# Reviewing a nanobody interface with RelE

The target is RelE, the toxin of a bacterial toxin–antitoxin module. The site is a largely nonpolar surface where helices meet a strand, edged by charged side chains. All structures and outcomes here are computed predictions rather than measurements.

Target sequence: MSYRIELTKQAERSFGLIMKSQPDMGLRIAHAIDTIASDPSTGVPLKGTLKGLSKYRVGPYRIIYEIHHARLLVVVIDIGHRKEIYR

Starting nanobody: QVQLQESGGGLVQAGGSLRLSCAASGSTSSIRIMGWYRQAPGKLRELVAAIFSFDFTNYADSVKGRFTISRDNAKNTVYLQMNSLKAEDTAVYYCNARNISNPGGDDYWGQGTQVTVSS

Modelled complex:
Amino acid sequence: MSYRIELTKQAERSFGLIMKSQPDMGLRIAHAIDTIASDPSTGVPLKGTLKGLSKYRVGPYRIIYEIHHARLLVVVIDIGHRKEIYR
Amino acid sequence: QVQLQESGGGLVQAGGSLRLSCAASGSTSSIRIMGWYRQAPGKLRELVAAIFSFDFTNYADSVKGRFTISRDNAKNTVYLQMNSLKAEDTAVYYCNARNISNPGGDDYWGQGTQVTVSS
Repeated sequence: MSYRIELTKQAERSFGLIMKSQPDMGLRIAHAIDTIASDPSTGVPLKGTLKGLSKYRVGPYRIIYEIHHARLLVVVIDIGHRKEIYR
Repeated sequence: QVQLQESGGGLVQAGGSLRLSCAASGSTSSIRIMGWYRQAPGKLRELVAAIFSFDFTNYADSVKGRFTISRDNAKNTVYLQMNSLKAEDTAVYYCNARNISNPGGDDYWGQGTQVTVSS
């Protein structure tokens, strides 16, 4: 039972840059997206201003996503380097 | 346990178009990336286009704007629409499918289909 994945335009741009500069990391992130599709609860729920979103860590990167259970949909909001902290 | 069958290659004049198809069969439930590579005589095999299960597409710079990859998930089939063909597009085109359940997952390859672009 797998959720459908949609990427925001920001997530597409970020993933595209990663695929160009670090193809092996891009494949690891793609694997992580597939893992999230299979079990969206595997990430960590975010708090505060990001409440309602979840994160999943892949090396120095993290995937920020939102789960829409009724639609069996995961929206990948952004993929970013850990050191670029969302405040 | 995945078999890939390419079709749609052939001889075409420069400026023309071709549409390649690759049908996947067998144990396809684990395949998350499908795409096309090409190899001209005396050259290394190079990526042309790939499409991910989440619909992200990746193209070689040399084909961007001219080639379009698409997928029919119900048929486990990927297509490569090749427009504005040039002599340098002449190559054997190989379908590729990847299992990405872990890093370095299995690759599957078709037998290849020849595309020849004449001047």

Numbering is sequential along each chain, not by an antibody scheme. The nanobody's CDR2 presents Phe52, Phe54 and Phe56 around the target's Phe15, while Arg32 in CDR1 and Ile100 in CDR3 meet the helix bearing the target's His31 and Asp34. Each variant carries substitutions in the nanobody and is compared with the parent, the best design so far.

## Variant 1

Phe56→Asn replaces a ring resting on the target's Phe15 and Gly16, and Asn58→Ser shortens a residue grazing its Met19. The variant ranks far worse. No reliable pose emerges, probably because a small amide cannot cover the nonpolar surface that the ring did.

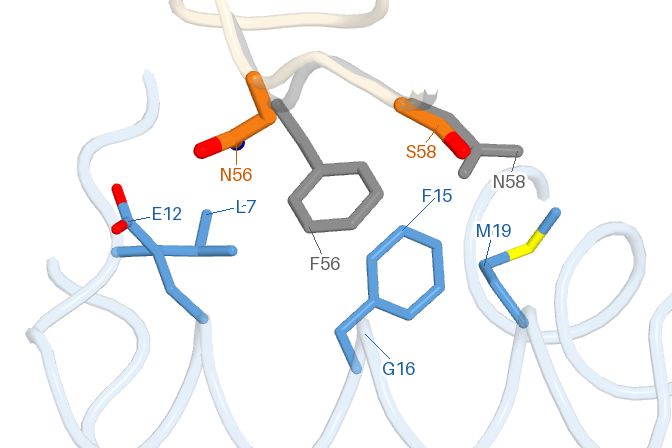
Phe56→Asn and Asn58→Ser on the parent's pose near target Phe15, Gly16 and Met19, with old side chains gray, new ones orange and target residues blue. Throughout, dashed lines are the polar contacts of just the one model drawn; the text follows the consensus of the predictions, so the two can differ.

## Variant 2

Phe56→Asn now accompanies Ile100→His, where isoleucine lies against the target's Ala30 and His31. This pair also ranks far worse, with no dependable pose. The shared loss of Phe56 is the likelier cause, though histidine adds polarity at a second hydrophobic contact.

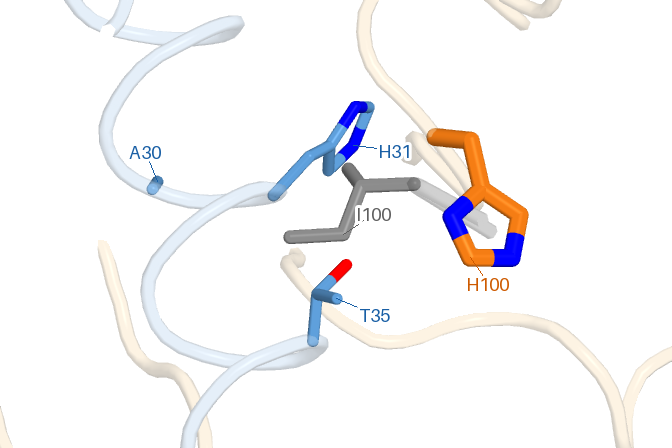
Ile100→His beside target Ala30, His31 and Thr35.

## Variant 3

Arg32→Asn removes the salt bridge to the target's Asp34, and Phe56→Gln removes the ring on its Phe15. Phe54→Tyr adds a hydroxyl in the pocket formed by target Ile5, Leu7, Phe15, Ala30 and Ile33. The result ranks far worse and cannot be placed confidently. Burying a hydroxyl may be costly, but any of the three could be responsible.

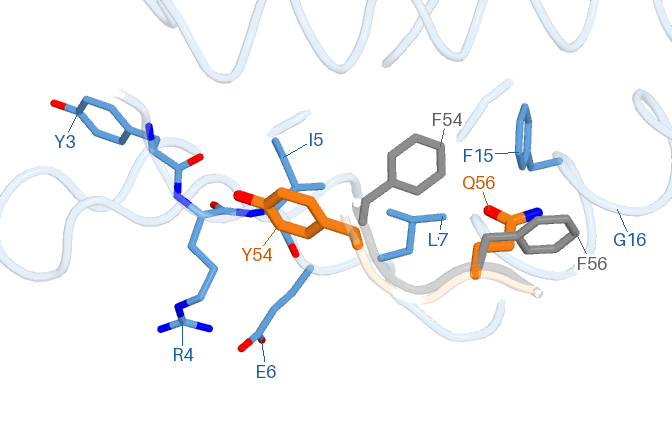
Phe54→Tyr and Phe56→Gln on the parent's pose near target Ile5, Leu7 and Phe15.

## Variant 4

Phe54→Ile alters the pocket residue, while Arg98→Met changes a CDR3 side chain that just reaches the target's Leu27. The design ranks far worse, its pose uncertain. Isoleucine is hydrophobic but short and branched, so the pocket may need a ring's reach and shape.

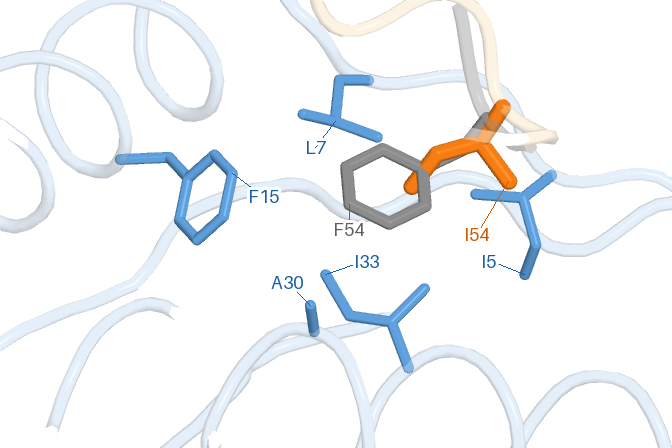
Phe54→Ile on the parent's pose among target Ile5, Leu7, Phe15, Ala30 and Ile33.

## Variant 5

Asn58→Leu changes the residue grazing the target's Met19, and Gly105→Ala changes a CDR3 position with no steady contact. The variant ranks better and becomes the parent. Leu58 now packs against Met19, plausibly extending the hydrophobic interface. Ala105 stays clear of the target, although an effect on loop shape remains possible.

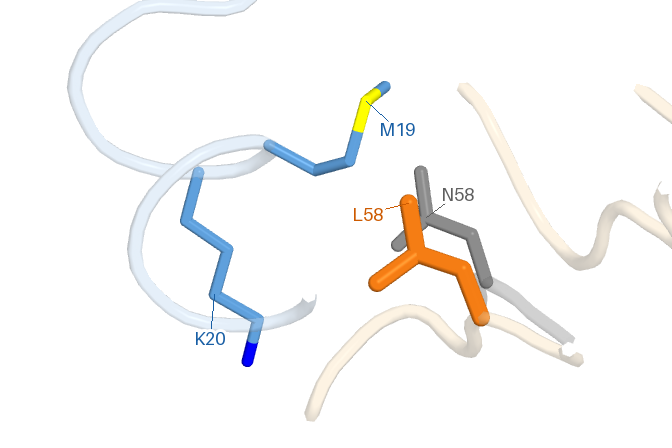
Asn58→Leu beside target Met19 and Lys20.

## Variant 6

Phe52→Gly strips a ring from the target's Phe15, Met19 and Ala30, and Phe54→Arg brings charge to the pocket. Leu58→Ile reshapes the contact with target Met19, while Tyr59→Phe alters a noncontacting residue. Together they rank far worse. No credible pose remains, consistent with a cavity beside a buried charge.

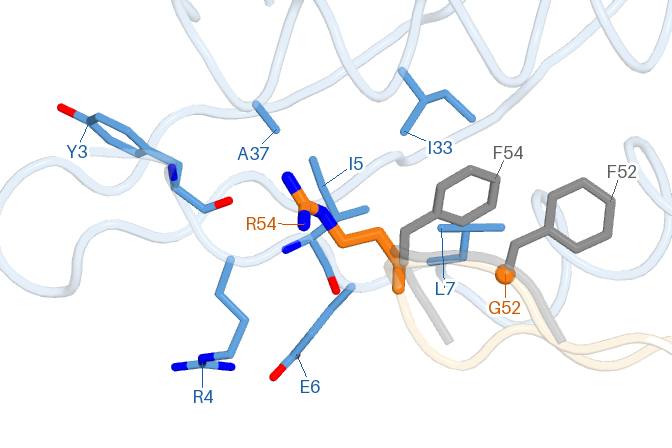
Phe54→Arg and Phe52→Gly on the parent's pose near target Ile5, Leu7 and Ile33.

## Variant 7

Arg98→Ile replaces the light contact with the target's Leu27, while Asn102→Asp and Asp107→Asn change CDR3 residues lacking steady contacts. This combination ranks worse. Ile98 misses the target, Asp102 brushes its His31, and Ile100 loses contact with its Ala30, suggesting a small shift of the loop.

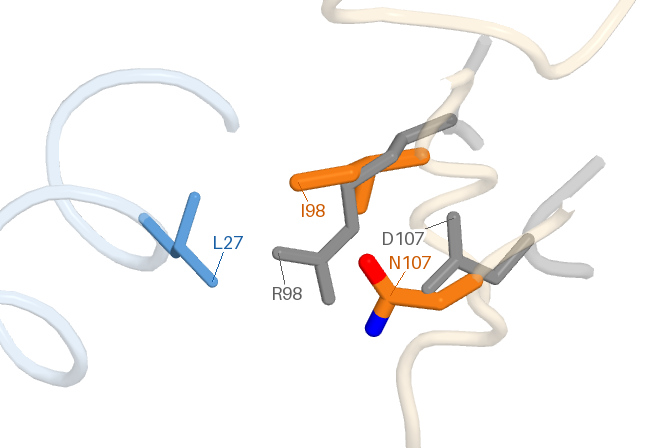
Arg98→Ile and Asp107→Asn with target Leu27.

## Variant 8

Arg98→Ile and Asn102→Asp return with Ile100→Leu, at the contact with the target's Ala30 and His31. The variant ranks far worse. Leu100 keeps both contacts and adds target Leu27, while Ile98 and Asp102 make no lasting ones. These contacts do not explain so large a drop.

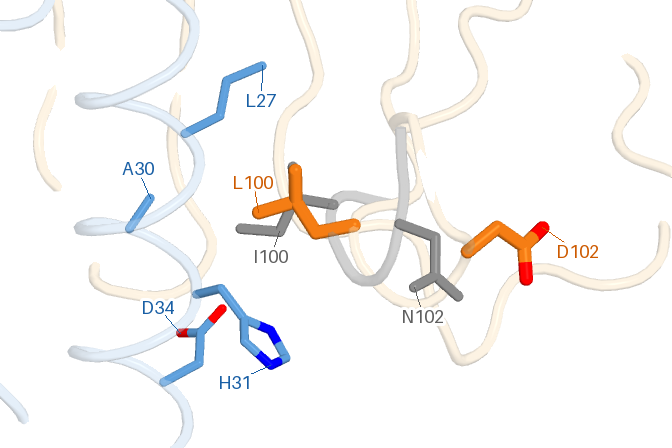
Ile100→Leu and Asn102→Asp near target Leu27, Ala30 and His31.

## Variant 9

Ile100→Leu, on the target's Ala30 and His31, combines with Thr57→Leu, Asn102→Asp and Asp106→Thr, all at noncontacting positions. The design ranks better, and all four carry forward. Leu100 spans target Leu27, Ala30 and His31, with a backbone hydrogen bond to His31, which Asp102 also brushes. Variant 8 shares both residues, so the difference probably involves keeping Arg98 or indirect effects of Leu57 and Thr106.

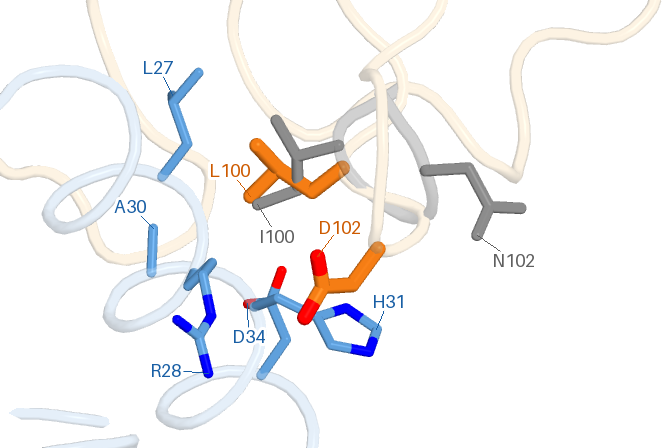
Ile100→Leu and Asn102→Asp near target Leu27, Arg28, Ala30 and His31.

## Variant 10

Arg98→Ile, at the edge of the target's Leu27, pairs with Asp107→Asn, away from the interface. The variant ranks about the same, and the parent stays. Ile98 grazes Leu27 as arginine did. Arg98 thus appears dispensable here, with its loss and that of Asp107 leaving net charge unchanged.

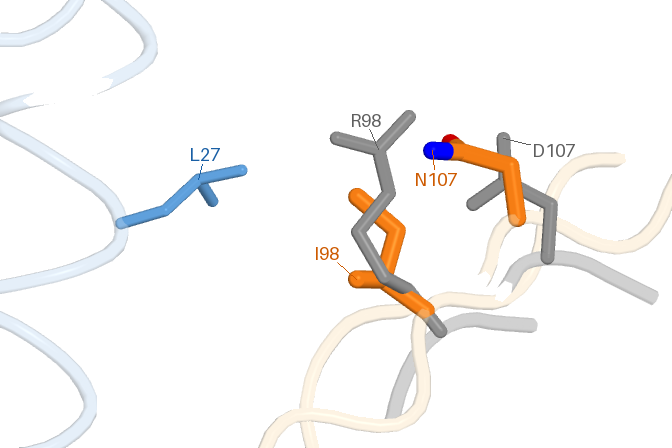
Arg98→Ile and Asp107→Asn alongside target Leu27.

## Variant 11

Phe52→Gly again removes the ring over the target's Phe15 and Met19. Arg98→Asn and Leu100→Arg change the two residues touching its Leu27. The result ranks far worse, without a trustworthy pose. Losing the ring and charging a hydrophobic contact are both plausible causes.

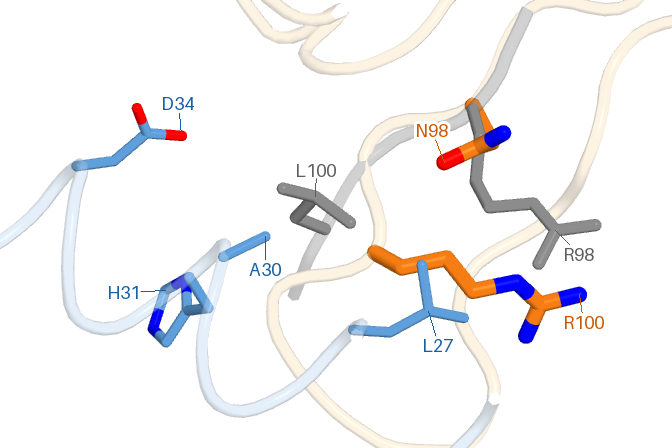
Leu100→Arg and Arg98→Asn on the parent's pose near target Leu27, Ala30 and His31.

## Variant 12

Phe54→Ile revisits the pocket, while Leu100→Ile and Asp102→Gln alter residues touching the target's His31. This variant ranks far worse and finds no settled pose. Since the starting design accommodates Ile100, suspicion falls mainly on Ile54, as in variant 4.

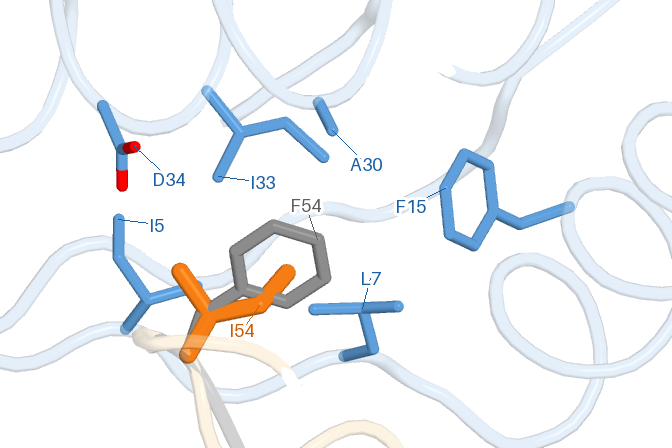
Phe54→Ile on the parent's pose, facing target Ile5, Leu7, Phe15 and Ile33.

## Variant 13

Phe54→Ser puts a small polar residue in the pocket, and Leu58→Arg replaces the contact with the target's Met19. The pair ranks far worse, leaving the pose unresolved. Serine probably leaves the pocket empty, and arginine may be repelled by the target's Lys20.

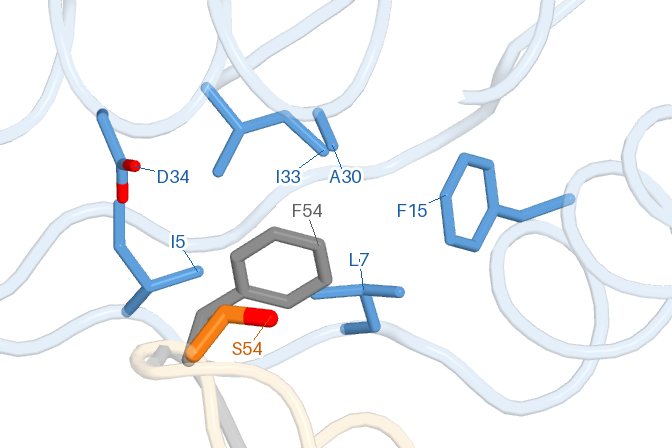
Phe54→Ser on the parent's pose among target Ile5, Leu7, Phe15 and Ile33.

## Variant 14

Asp55→Gly in CDR2 joins Pro103→Gly and Ala105→Trp in CDR3, where none of the old residues steadily touches the target. The variant ranks better and becomes the parent.

Trp105 covers the target's Leu27, Ala30 and His31 and hydrogen-bonds to the Leu27 backbone. Leu100 gives up target Leu27 and Ala30 for Asp34, which loses a hydrogen bond from the nanobody's Ser53. Leu58 now also packs against the target's Lys20, and Tyr59 makes a backbone hydrogen bond to it. The broad indole is the likeliest source of the gain, though the glycines may help the loops adjust.

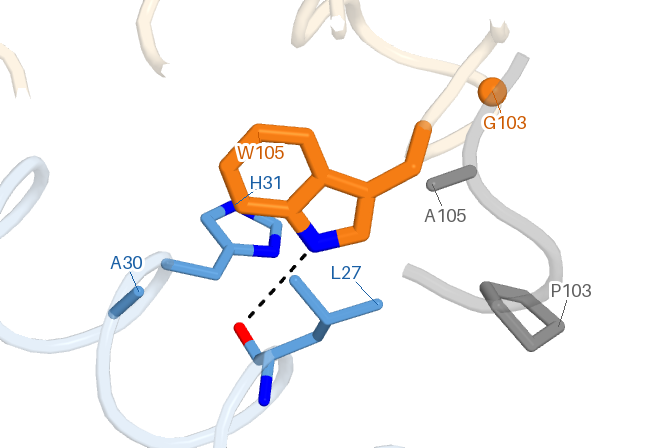
Ala105→Trp and Pro103→Gly near target Leu27, Ala30 and His31.

## Variant 15

Phe54→Val shrinks the pocket residue, and Trp105→Tyr replaces the indole on the target's Leu27, Ala30 and His31. The design ranks far worse, with no convincing pose. An underfilled pocket could account for this alone, so tyrosine's suitability remains open.

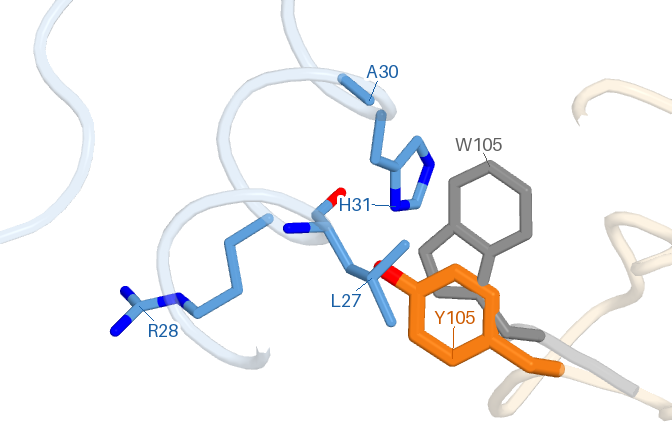
Trp105→Tyr on the parent's pose beside target Leu27, Ala30 and His31.

## Variant 16

Arg32→Lys keeps a positive charge at the salt bridge with the target's Asp34, and Phe54→His keeps a ring in the pocket. The variant ranks far worse and lacks a reliable pose. Histidine's polar nitrogens probably suit the nonpolar lining poorly, although lysine may also contribute.

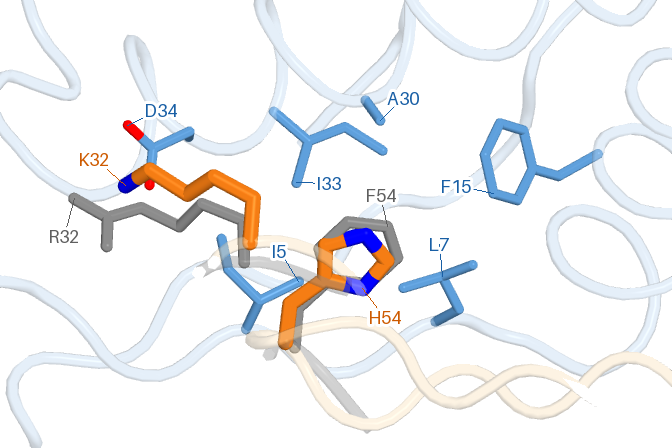
Phe54→His and Arg32→Lys on the parent's pose near target Phe15, Ile33 and Asp34.

## Variant 17

Phe52→Ile alters the contact with the target's Phe15, Met19 and Ala30. Phe56→Trp enlarges the ring now touching its Glu12, Phe15 and Gly16, and Trp105→Phe shrinks the one on its Leu27. The trio ranks far worse, with no dependable placement. All remain hydrophobic, suggesting that shape matters too, though phenylalanine also lacks tryptophan's hydrogen-bond donor.

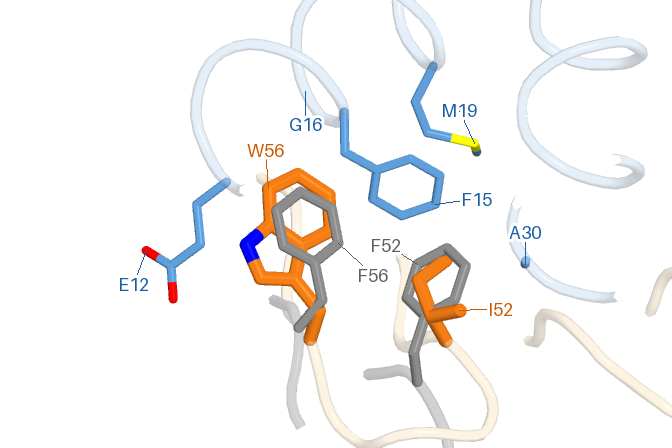
Phe56→Trp and Phe52→Ile near target Glu12, Phe15, Gly16 and Met19.

## Variant 18

Phe52→Gly, Phe54→Arg and Phe56→Leu replace all three rings around the target's Phe15. This ranks far worse. No clear pose survives, presumably because the hydrophobic core of the interface is dismantled.

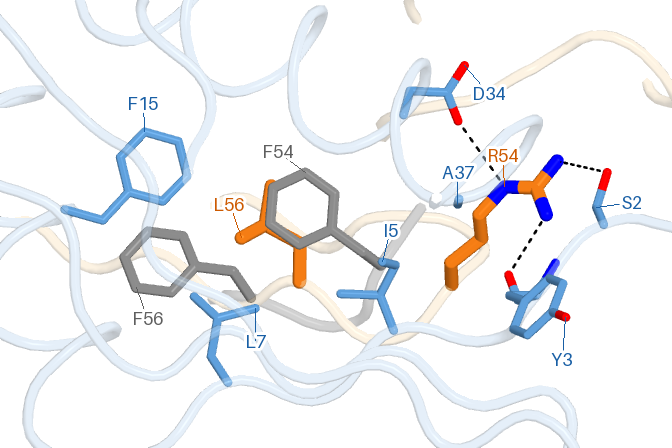
Phe54→Arg and Phe56→Leu on the parent's pose near target Ile5, Leu7 and Phe15.

## The best design

Variant 14 is the best overall, ranking far better than the start with a confidently predicted interface. It carries Asp55→Gly, Thr57→Leu, Asn58→Leu, Ile100→Leu, Asn102→Asp, Pro103→Gly, Gly105→Trp and Asp106→Thr.

Final sequence: QVQLQESGGGLVQAGGSLRLSCAASGSTSSIRIMGWYRQAPGKLRELVAAIFSFGFLLYADSVKGRFTISRDNAKNTVYLQMNSLKAEDTAVYYCNARNLSDGGWTDYWGQGTQVTVSS

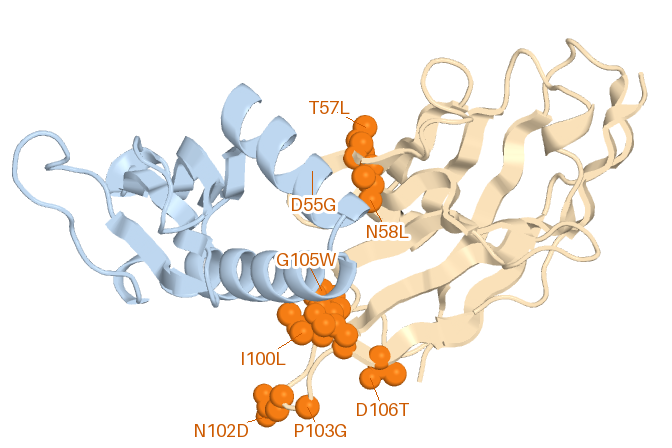
The final complex, with the target pale blue, the nanobody pale orange and side chains differing from the start as orange spheres.

## What RelE wants from a binder

The predictions favor phenylalanine at nanobody positions 52, 54 and 56, surrounding the target's Phe15, with Phe54 filling the nonpolar pocket. Every variant that changes one of these rings ranks far worse, although each carries other substitutions too.

Around this core, the favored design places Leu58 on the target's Met19 and Lys20, Leu100 on its His31 and Asp34, and Trp105 across its Leu27, Ala30 and His31 with a hydrogen bond to the backbone. Charges pair at the rim: the nanobody's Arg32 with target Asp34, and its framework Asp61 with target Lys20, despite the like charge of its own Lys64 nearby.

The predictions argue against smaller, branched, polar or charged replacements in the aromatic core. They favor keeping those rings and adding hydrophobic contact at the edges.